Q: The target is a DUF2312 domain-containing protein from Hyphomicrobiales: MDKTTLLTLFTEARRRAEAGDLDIMAQYEIIRELEKQGLPSEKARAILARLIEAQDIDLAEMERLLDVMDQG

The starting binder is a nanobody, numbered sequentially along its chain: QVQLAESGGGLVQPGGSLRLSCSASGGISMFYVMGWYRQAPGKQRELVASIFKYGGGETNYADSVKGRFTISRDNVEKRVYLEMNNLKPEDTAVYYCNAERPSAEYWGQGTQVTVSS

This is the structural model for those sequences.
Amino acid sequence: MDKTTLLTLFTEARRRAEAGDLDIMAQYEIIRELEKQGLPSEKARAILARLIEAQDIDLAEMERLLDVMDQG
Amino acid sequence: QVQLAESGGGLVQPGGSLRLSCSASGGISMFYVMGWYRQAPGKQRELVASIFKYGGGETNYADSVKGRFTISRDNVEKRVYLEMNNLKPEDTAVYYCNAERPSAEYWGQGTQVTVSS
Repeated sequence: MDKTTLLTLFTEARRRAEAGDLDIMAQYEIIRELEKQGLPSEKARAILARLIEAQDIDLAEMERLLDVMDQG
Repeated sequence: QVQLAESGGGLVQPGGSLRLSCSASGGISMFYVMGWYRQAPGKQRELVASIFKYGGGETNYADSVKGRFTISRDNVEKRVYLEMNNLKPEDTAVYYCNAERPSAEYWGQGTQVTVSS
């Protein structure tokens, strides 16, 4: 795979991870508000965990692609 | 491959202070939890302090260091710090930087902290 294709894939994974970062931050603010009010936050924290796991797929791909580009 | 690098260890007298620093190749933005562990000779590695990426950096401390150590995360400098004050001989150990995300965990090589008169 040439470096142009690798860079394109890396850039797309980074864009997805950055979008995920915004979702995670917004979800965490929801959790903070619930807990400030003494309301249950378990379901909101489960959503946060899923968002983090989804972003982790993109971060792992970014690391893999950097390793491939550094070797070639 | 991600590499963690510690600095700031050394020899200090009881009551003294040190600041440890940890950086990662490629920055620290991918890690949800970063922290410090320590291991003294003949003992198991133990958590000293950890900090979460979001929510203002929620922190966790071992009981033995509460009130004396402060962990912080600097996203501009891309470093995690451990400020160690009022050091005691029992704090003598190799201190390891740790960073994690759900599918991966990374360790530094360790930096020696020795508290001795």

How does it sit?

A: It lies against the target's helices. CDR1 meets target Ile52, Gln55 and Leu59, CDR2 covers the stretch from Asp21 to Tyr28, and CDR3 reaches the acidic Asp56 and Glu63. All structures and outcomes here are computed predictions, not measurements.

Q: What do Tyr32→Gly and Gly55→Ala do together?

A: Binder Tyr32 contacts target Ile52 and Leu59 and hydrogen-bonds to Gln55 and the Ile52 backbone; Gly55 grazes target Tyr28 and Arg32. The modelled interaction is essentially unchanged, so the start remains our reference, the design to beat. Gly32 has no steady contact, while Ala55 meets target Tyr28, possibly offsetting that loss.

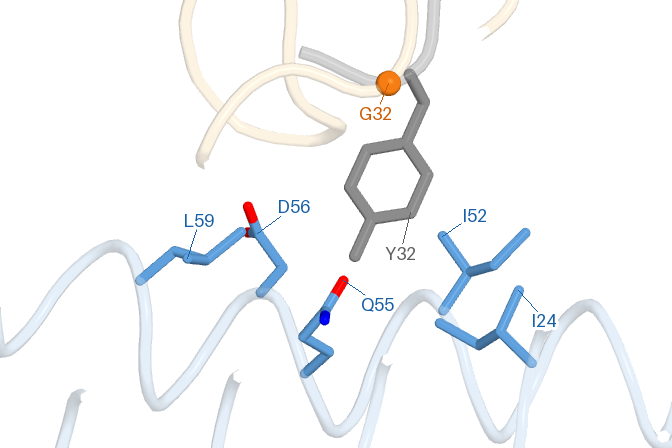
Tyr32→Gly near target Ile52, Gln55 and Leu59, with the old side chain gray, the new residue orange and target residues blue. Here and below, any dashes link polar atoms that lie close in one sampled model; only those that persist from model to model count as bonds in the text.

Q: And Lys53→Tyr?

A: Binder Lys53 forms a salt bridge with target Asp21. The modelled interaction gets weaker. No reliable pose emerges, but losing the charge pair is a likely cause.

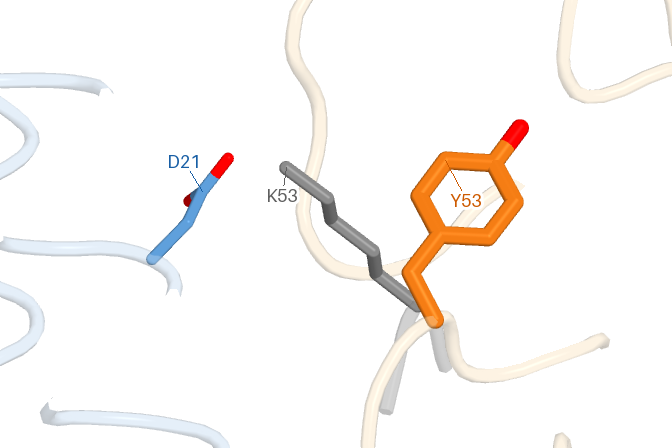
Lys53→Tyr beside target Asp21.

Q: What about Tyr32→Gly with Glu58→Asp?

A: Tyr32 has the contacts just described, and binder Glu58 rests against target Tyr28 and hydrogen-bonds to it. This pair strengthens the modelled interaction and becomes the reference. Gly32 loses its contacts, while Asp58 keeps both kinds. The shorter acid may fit better, though neither mutation is tested alone.

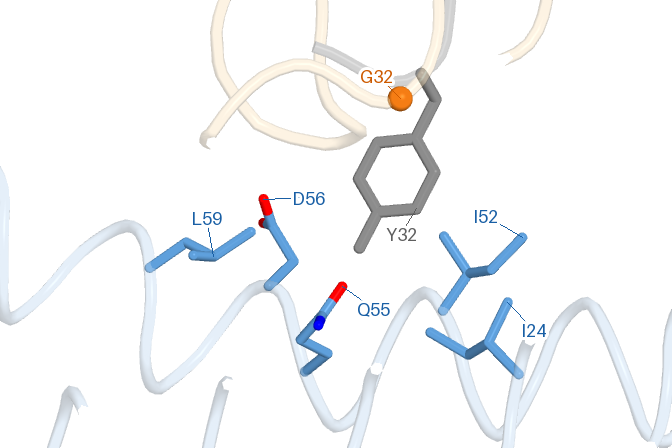
Tyr32→Gly near target Ile52, Gln55 and Leu59.

Q: How does Glu100→Arg fare?

A: Binder Glu100, in CDR3, has no steady target contact. The modelled interaction gets stronger, and the mutation is kept. Arg100 has none either, so contacts don't explain the gain; a positive charge may suit this acidic surface from a distance.

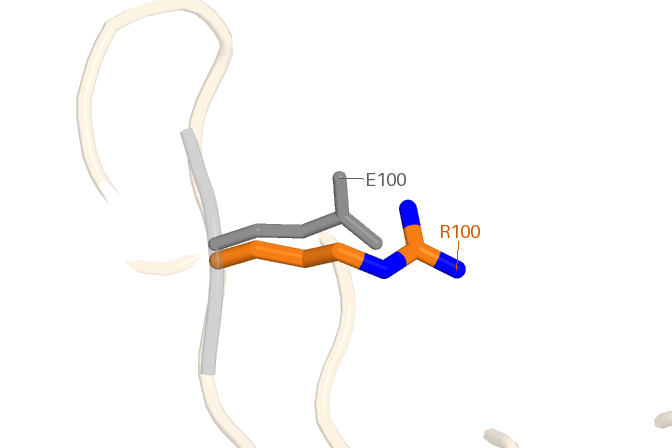
Glu100→Arg, with no target residue close enough to draw.

Q: And Gly55→Ala with Ser103→Arg?

A: In the reference, Gly55 makes a backbone hydrogen bond to target Arg32, and Ser103 bonds to target Asp56 through both backbone and side chain. The variant has a weaker modelled interaction. Ala55 meets target Tyr28, and Arg103 forms salt bridges with target Glu53 and Asp56. These apparently fail to replace the hydrogen bonds, though either mutation could be responsible.

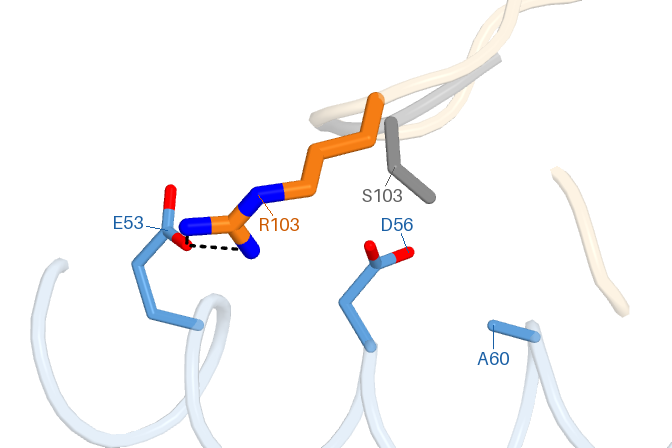
Ser103→Arg with target Glu53, Asp56 and Ala60.

Q: What about Gly55→Gln with Arg101→Leu?

A: Gly55 bonds to target Arg32; binder Arg101 forms salt bridges with target Asp56 and Glu63 and lies against Leu59 and Ala60. The modelled interaction becomes far weaker, with no dependable pose. Losing the bridges is a plausible cause, but this variant cannot separate the mutations.

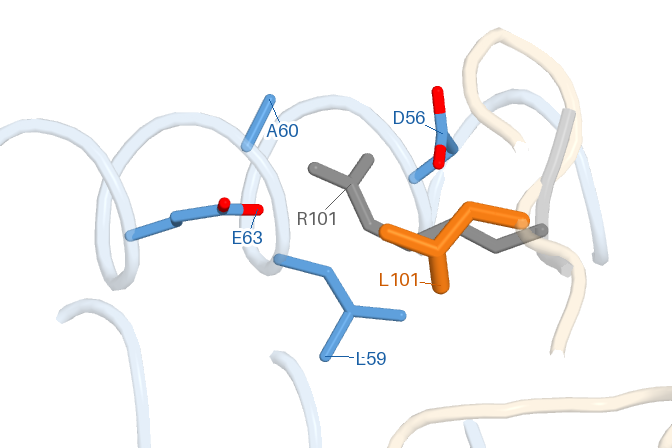
Arg101→Leu laid onto the earlier pose, with target Asp56, Leu59, Ala60 and Glu63.

Q: What does Gly32→His do?

A: Binder Gly32 has no steady partner. With histidine the modelled interaction grows stronger, giving a new reference. His32 contacts target Ile52 and hydrogen-bonds to Gln55, so a compact polar ring seems to suit this partly hydrophobic spot.

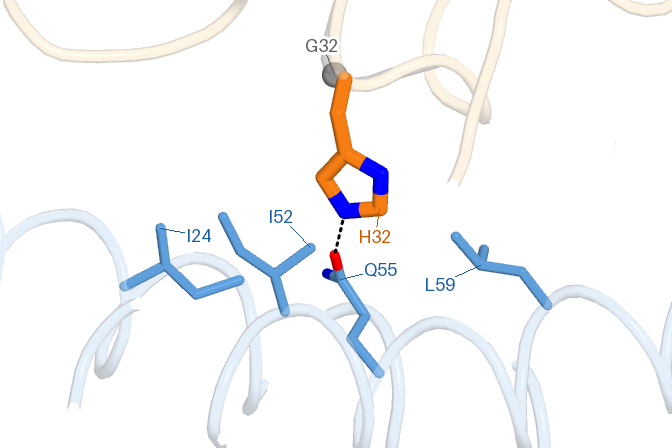
Gly32→His near target Ile52 and Gln55.

Q: And Phe52→Trp with Gly55→Pro?

A: Binder Phe52 touches target Tyr28 and Ile52, while Gly55 still bonds to target Arg32. Together the mutations strengthen the modelled interaction, and both carry forward. Trp52 rests on target Ile52, Pro55 grazes target Met25 and Arg32, and binder Val2 and Tyr106 gain packing against target Glu63. The binder may settle differently, but neither mutation can take sole credit.

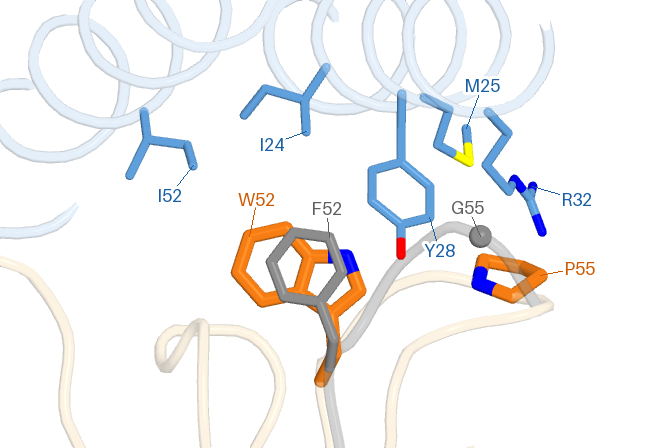
Phe52→Trp and Gly55→Pro with target Met25, Tyr28, Arg32 and Ile52.

Q: How about Arg101→Tyr?

A: Binder Arg101 still bridges target Asp56 and Glu63. The modelled interaction is much weaker, and the pose is uncertain. A neutral ring presumably cannot replace a positive charge between two acids.

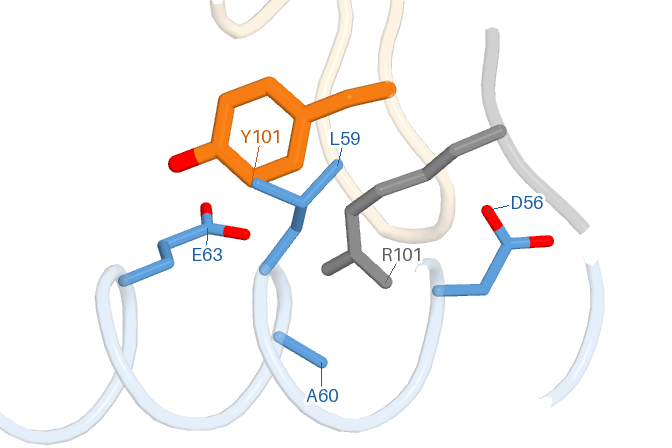
Arg101→Tyr with target Asp56, Leu59, Ala60 and Glu63.

Q: And Met30→Leu, in CDR1?

A: Binder Met30 lies against target Leu59 and Leu66. The modelled interaction gets stronger, making this the reference. Leu30 contacts target Met62 instead, and binder Arg101 adds packing against target Asp56. The branched side chain may fit this hydrophobic patch more neatly.

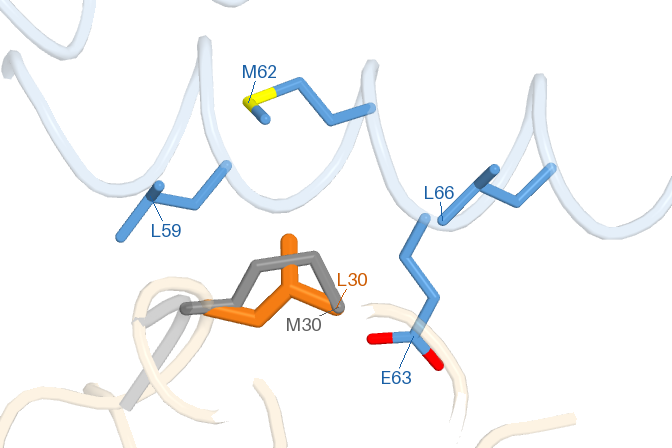
Met30→Leu among target Leu59, Met62 and Leu66.

Q: What happens with Ser103→Asp?

A: Binder Ser103 hydrogen-bonds to target Asp56. The modelled interaction weakens sharply. The binder adopts another pose, with Asp103 paired to target Arg32, perhaps because Asp56 repels the new acid.

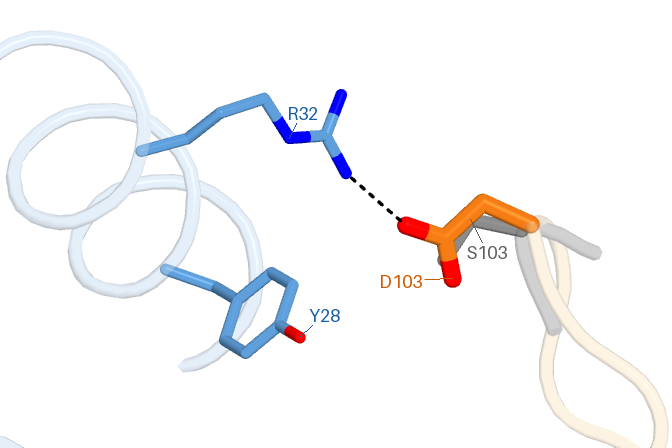
Ser103→Asp with target Tyr28 and Arg32, the old binder laid onto the new pose.

Q: And Val33→Thr with Pro55→Gly?

A: Binder Val33 has no steady contact, and Pro55 only brushes target Met25. The modelled interaction holds about level, so the reference stays. Neither new residue engages the target steadily, suggesting that the proline is dispensable here.

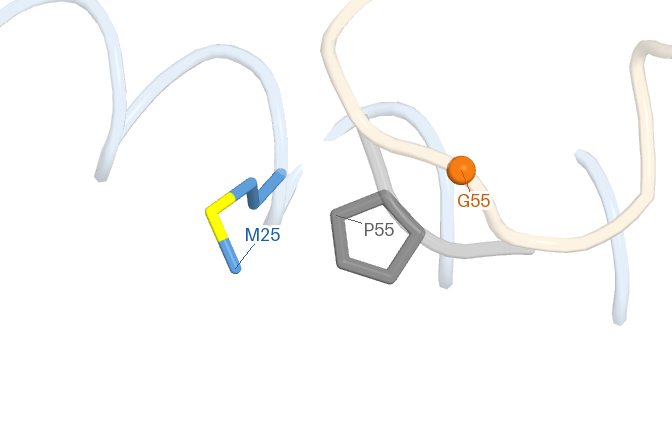
Pro55→Gly beside target Met25.

Q: What does Arg101→Tyr do now that Leu30 is present?

A: Binder Arg101 bridges target Asp56 and Glu63 and lies along Asp56, Leu59 and Ala60. Again the modelled interaction is far weaker, without a trustworthy pose, probably reflecting the same lost charge.

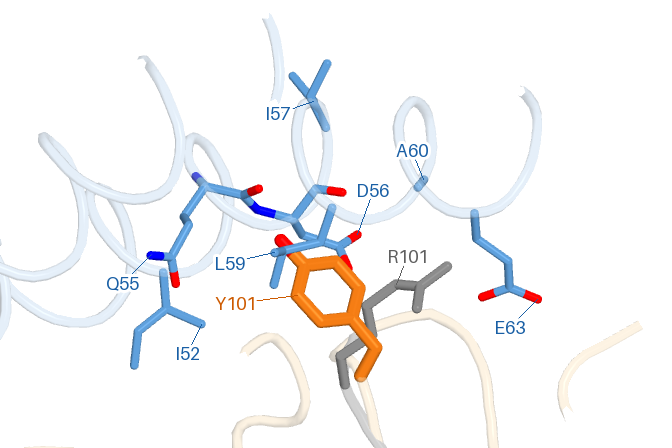
Arg101→Tyr laid onto the earlier pose, with target Asp56, Leu59, Ala60 and Glu63.

Q: How about His32→Glu?

A: Binder His32 touches target Ile52 and bonds to Gln55. The modelled interaction scarcely changes, and histidine stays. Glu32 keeps the Ile52 contact without the hydrogen bond, while binder Trp52 shifts from target Ile52 to Ile24 and Leu48. That bond appears optional, or the repacking compensates.

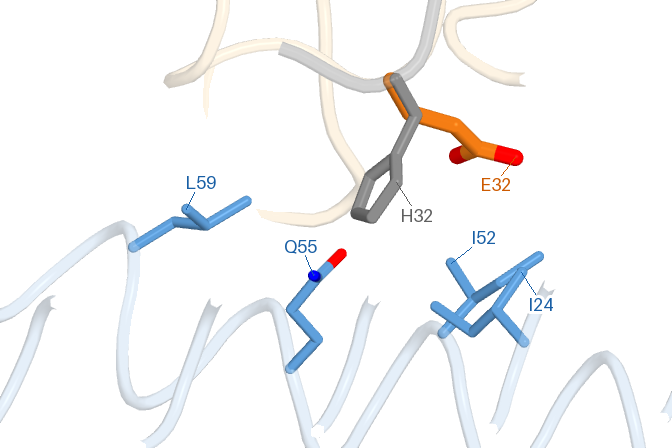
His32→Glu near target Ile24, Ile52 and Gln55.

Q: And Ala104→Tyr?

A: Binder Ala104, in CDR3, only skims target Glu63. The modelled interaction gets much weaker. Tyr104 also just skims it, while binder Arg101 loses its packing against target Ala60, and binder Tyr106 against Glu63. The ring may displace its neighbours.

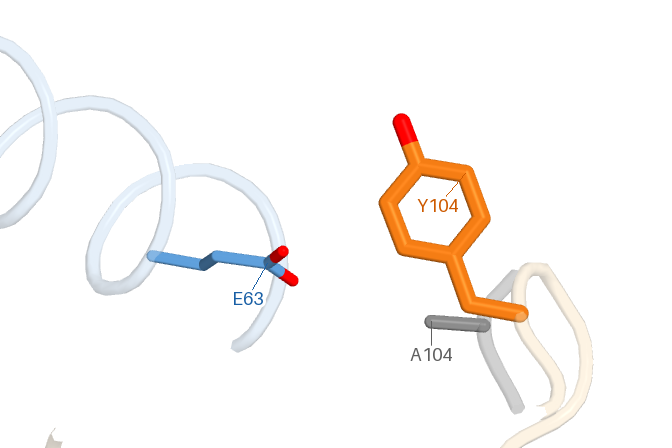
Ala104→Tyr beside target Glu63.

Q: What about Arg101→Leu alone?

A: Binder Arg101 pairs with target Asp56 and Glu63. Leucine greatly weakens the modelled interaction. The pose changes, putting Leu101 against target Tyr28, which suggests that hydrophobic contact alone cannot hold the loop at the acids.

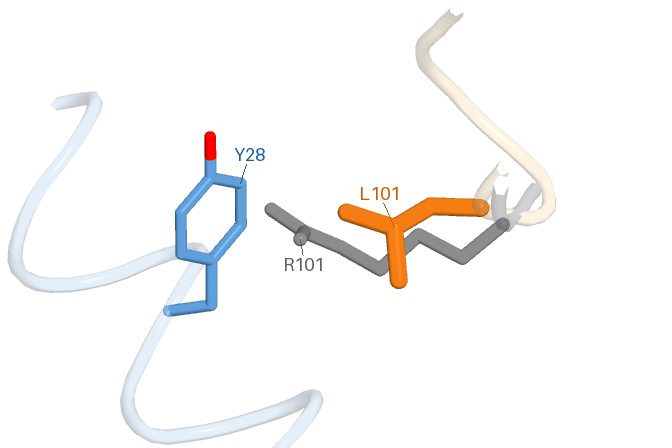
Arg101→Leu with target Tyr28, the old binder laid onto the new pose.

Q: And Leu30→Trp?

A: Binder Leu30 rests on target Met62. The modelled interaction comes out far weaker. Trp30 reaches target Leu59, Met62, Glu63 and Leu66, but binder Val2 and Tyr106 lose packing against Glu63, and binder Pro102 against target Glu53. Its bulk probably pushes other parts of the interface apart.

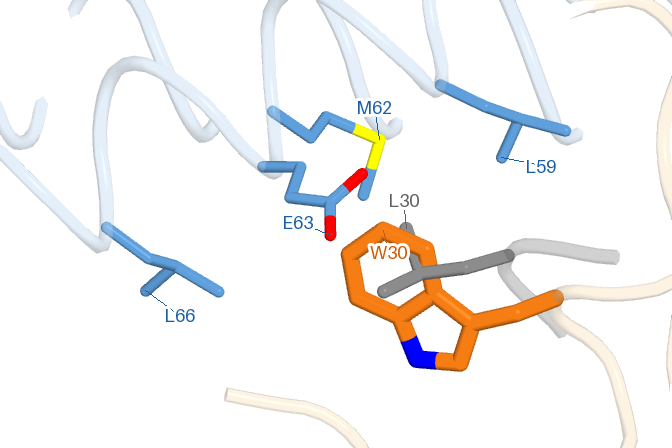
Leu30→Trp among target Leu59, Met62, Glu63 and Leu66.

Q: Which design is best overall?

A: The one carrying Met30→Leu, Tyr32→His, Phe52→Trp, Gly55→Pro, Glu58→Asp and Glu100→Arg. Its modelled interaction is far stronger than the start's, and its interface is confidently predicted: QVQLAESGGGLVQPGGSLRLSCSASGGISLFHVMGWYRQAPGKQRELVASIWKYPGGDTNYADSVKGRFTISRDNVEKRVYLEMNNLKPEDTAVYYCNARRPSAEYWGQGTQVTVSS

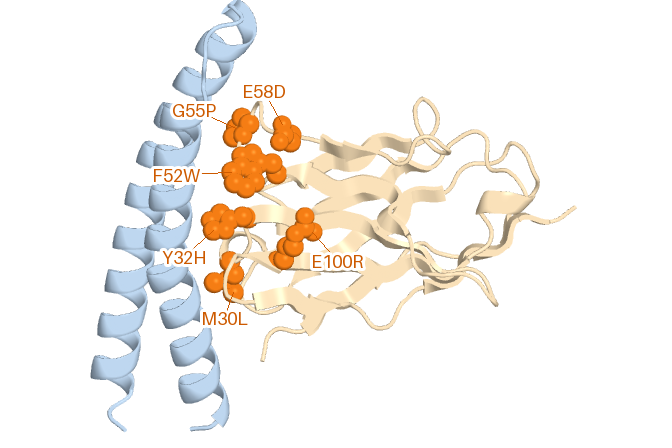
The final complex, target pale blue and binder pale orange, with side chains that differ from the start as orange spheres.

Q: What does this target want from a binder?

A: The predictions favor meeting its acids with positive charges and hydrogen bonds: binder Arg101 between target Asp56 and Glu63, Ser103 at Asp56, and Lys53 at target Asp21. Binder Tyr54, Pro102 and Tyr106 also line the interface, though no variant tests them.

Elsewhere on the binder, they favor arginine over glutamate at 100, a medium hydrophobic leucine at 30, and histidine or glutamate at 32 against target Ile52. Trp52, Pro55 and Asp58 are supported only in combinations. They disfavor replacing Arg101 or Lys53 with the neutral residues tried, an acid at 103, and large rings at 30 or 104, where added bulk appears to cost contacts elsewhere.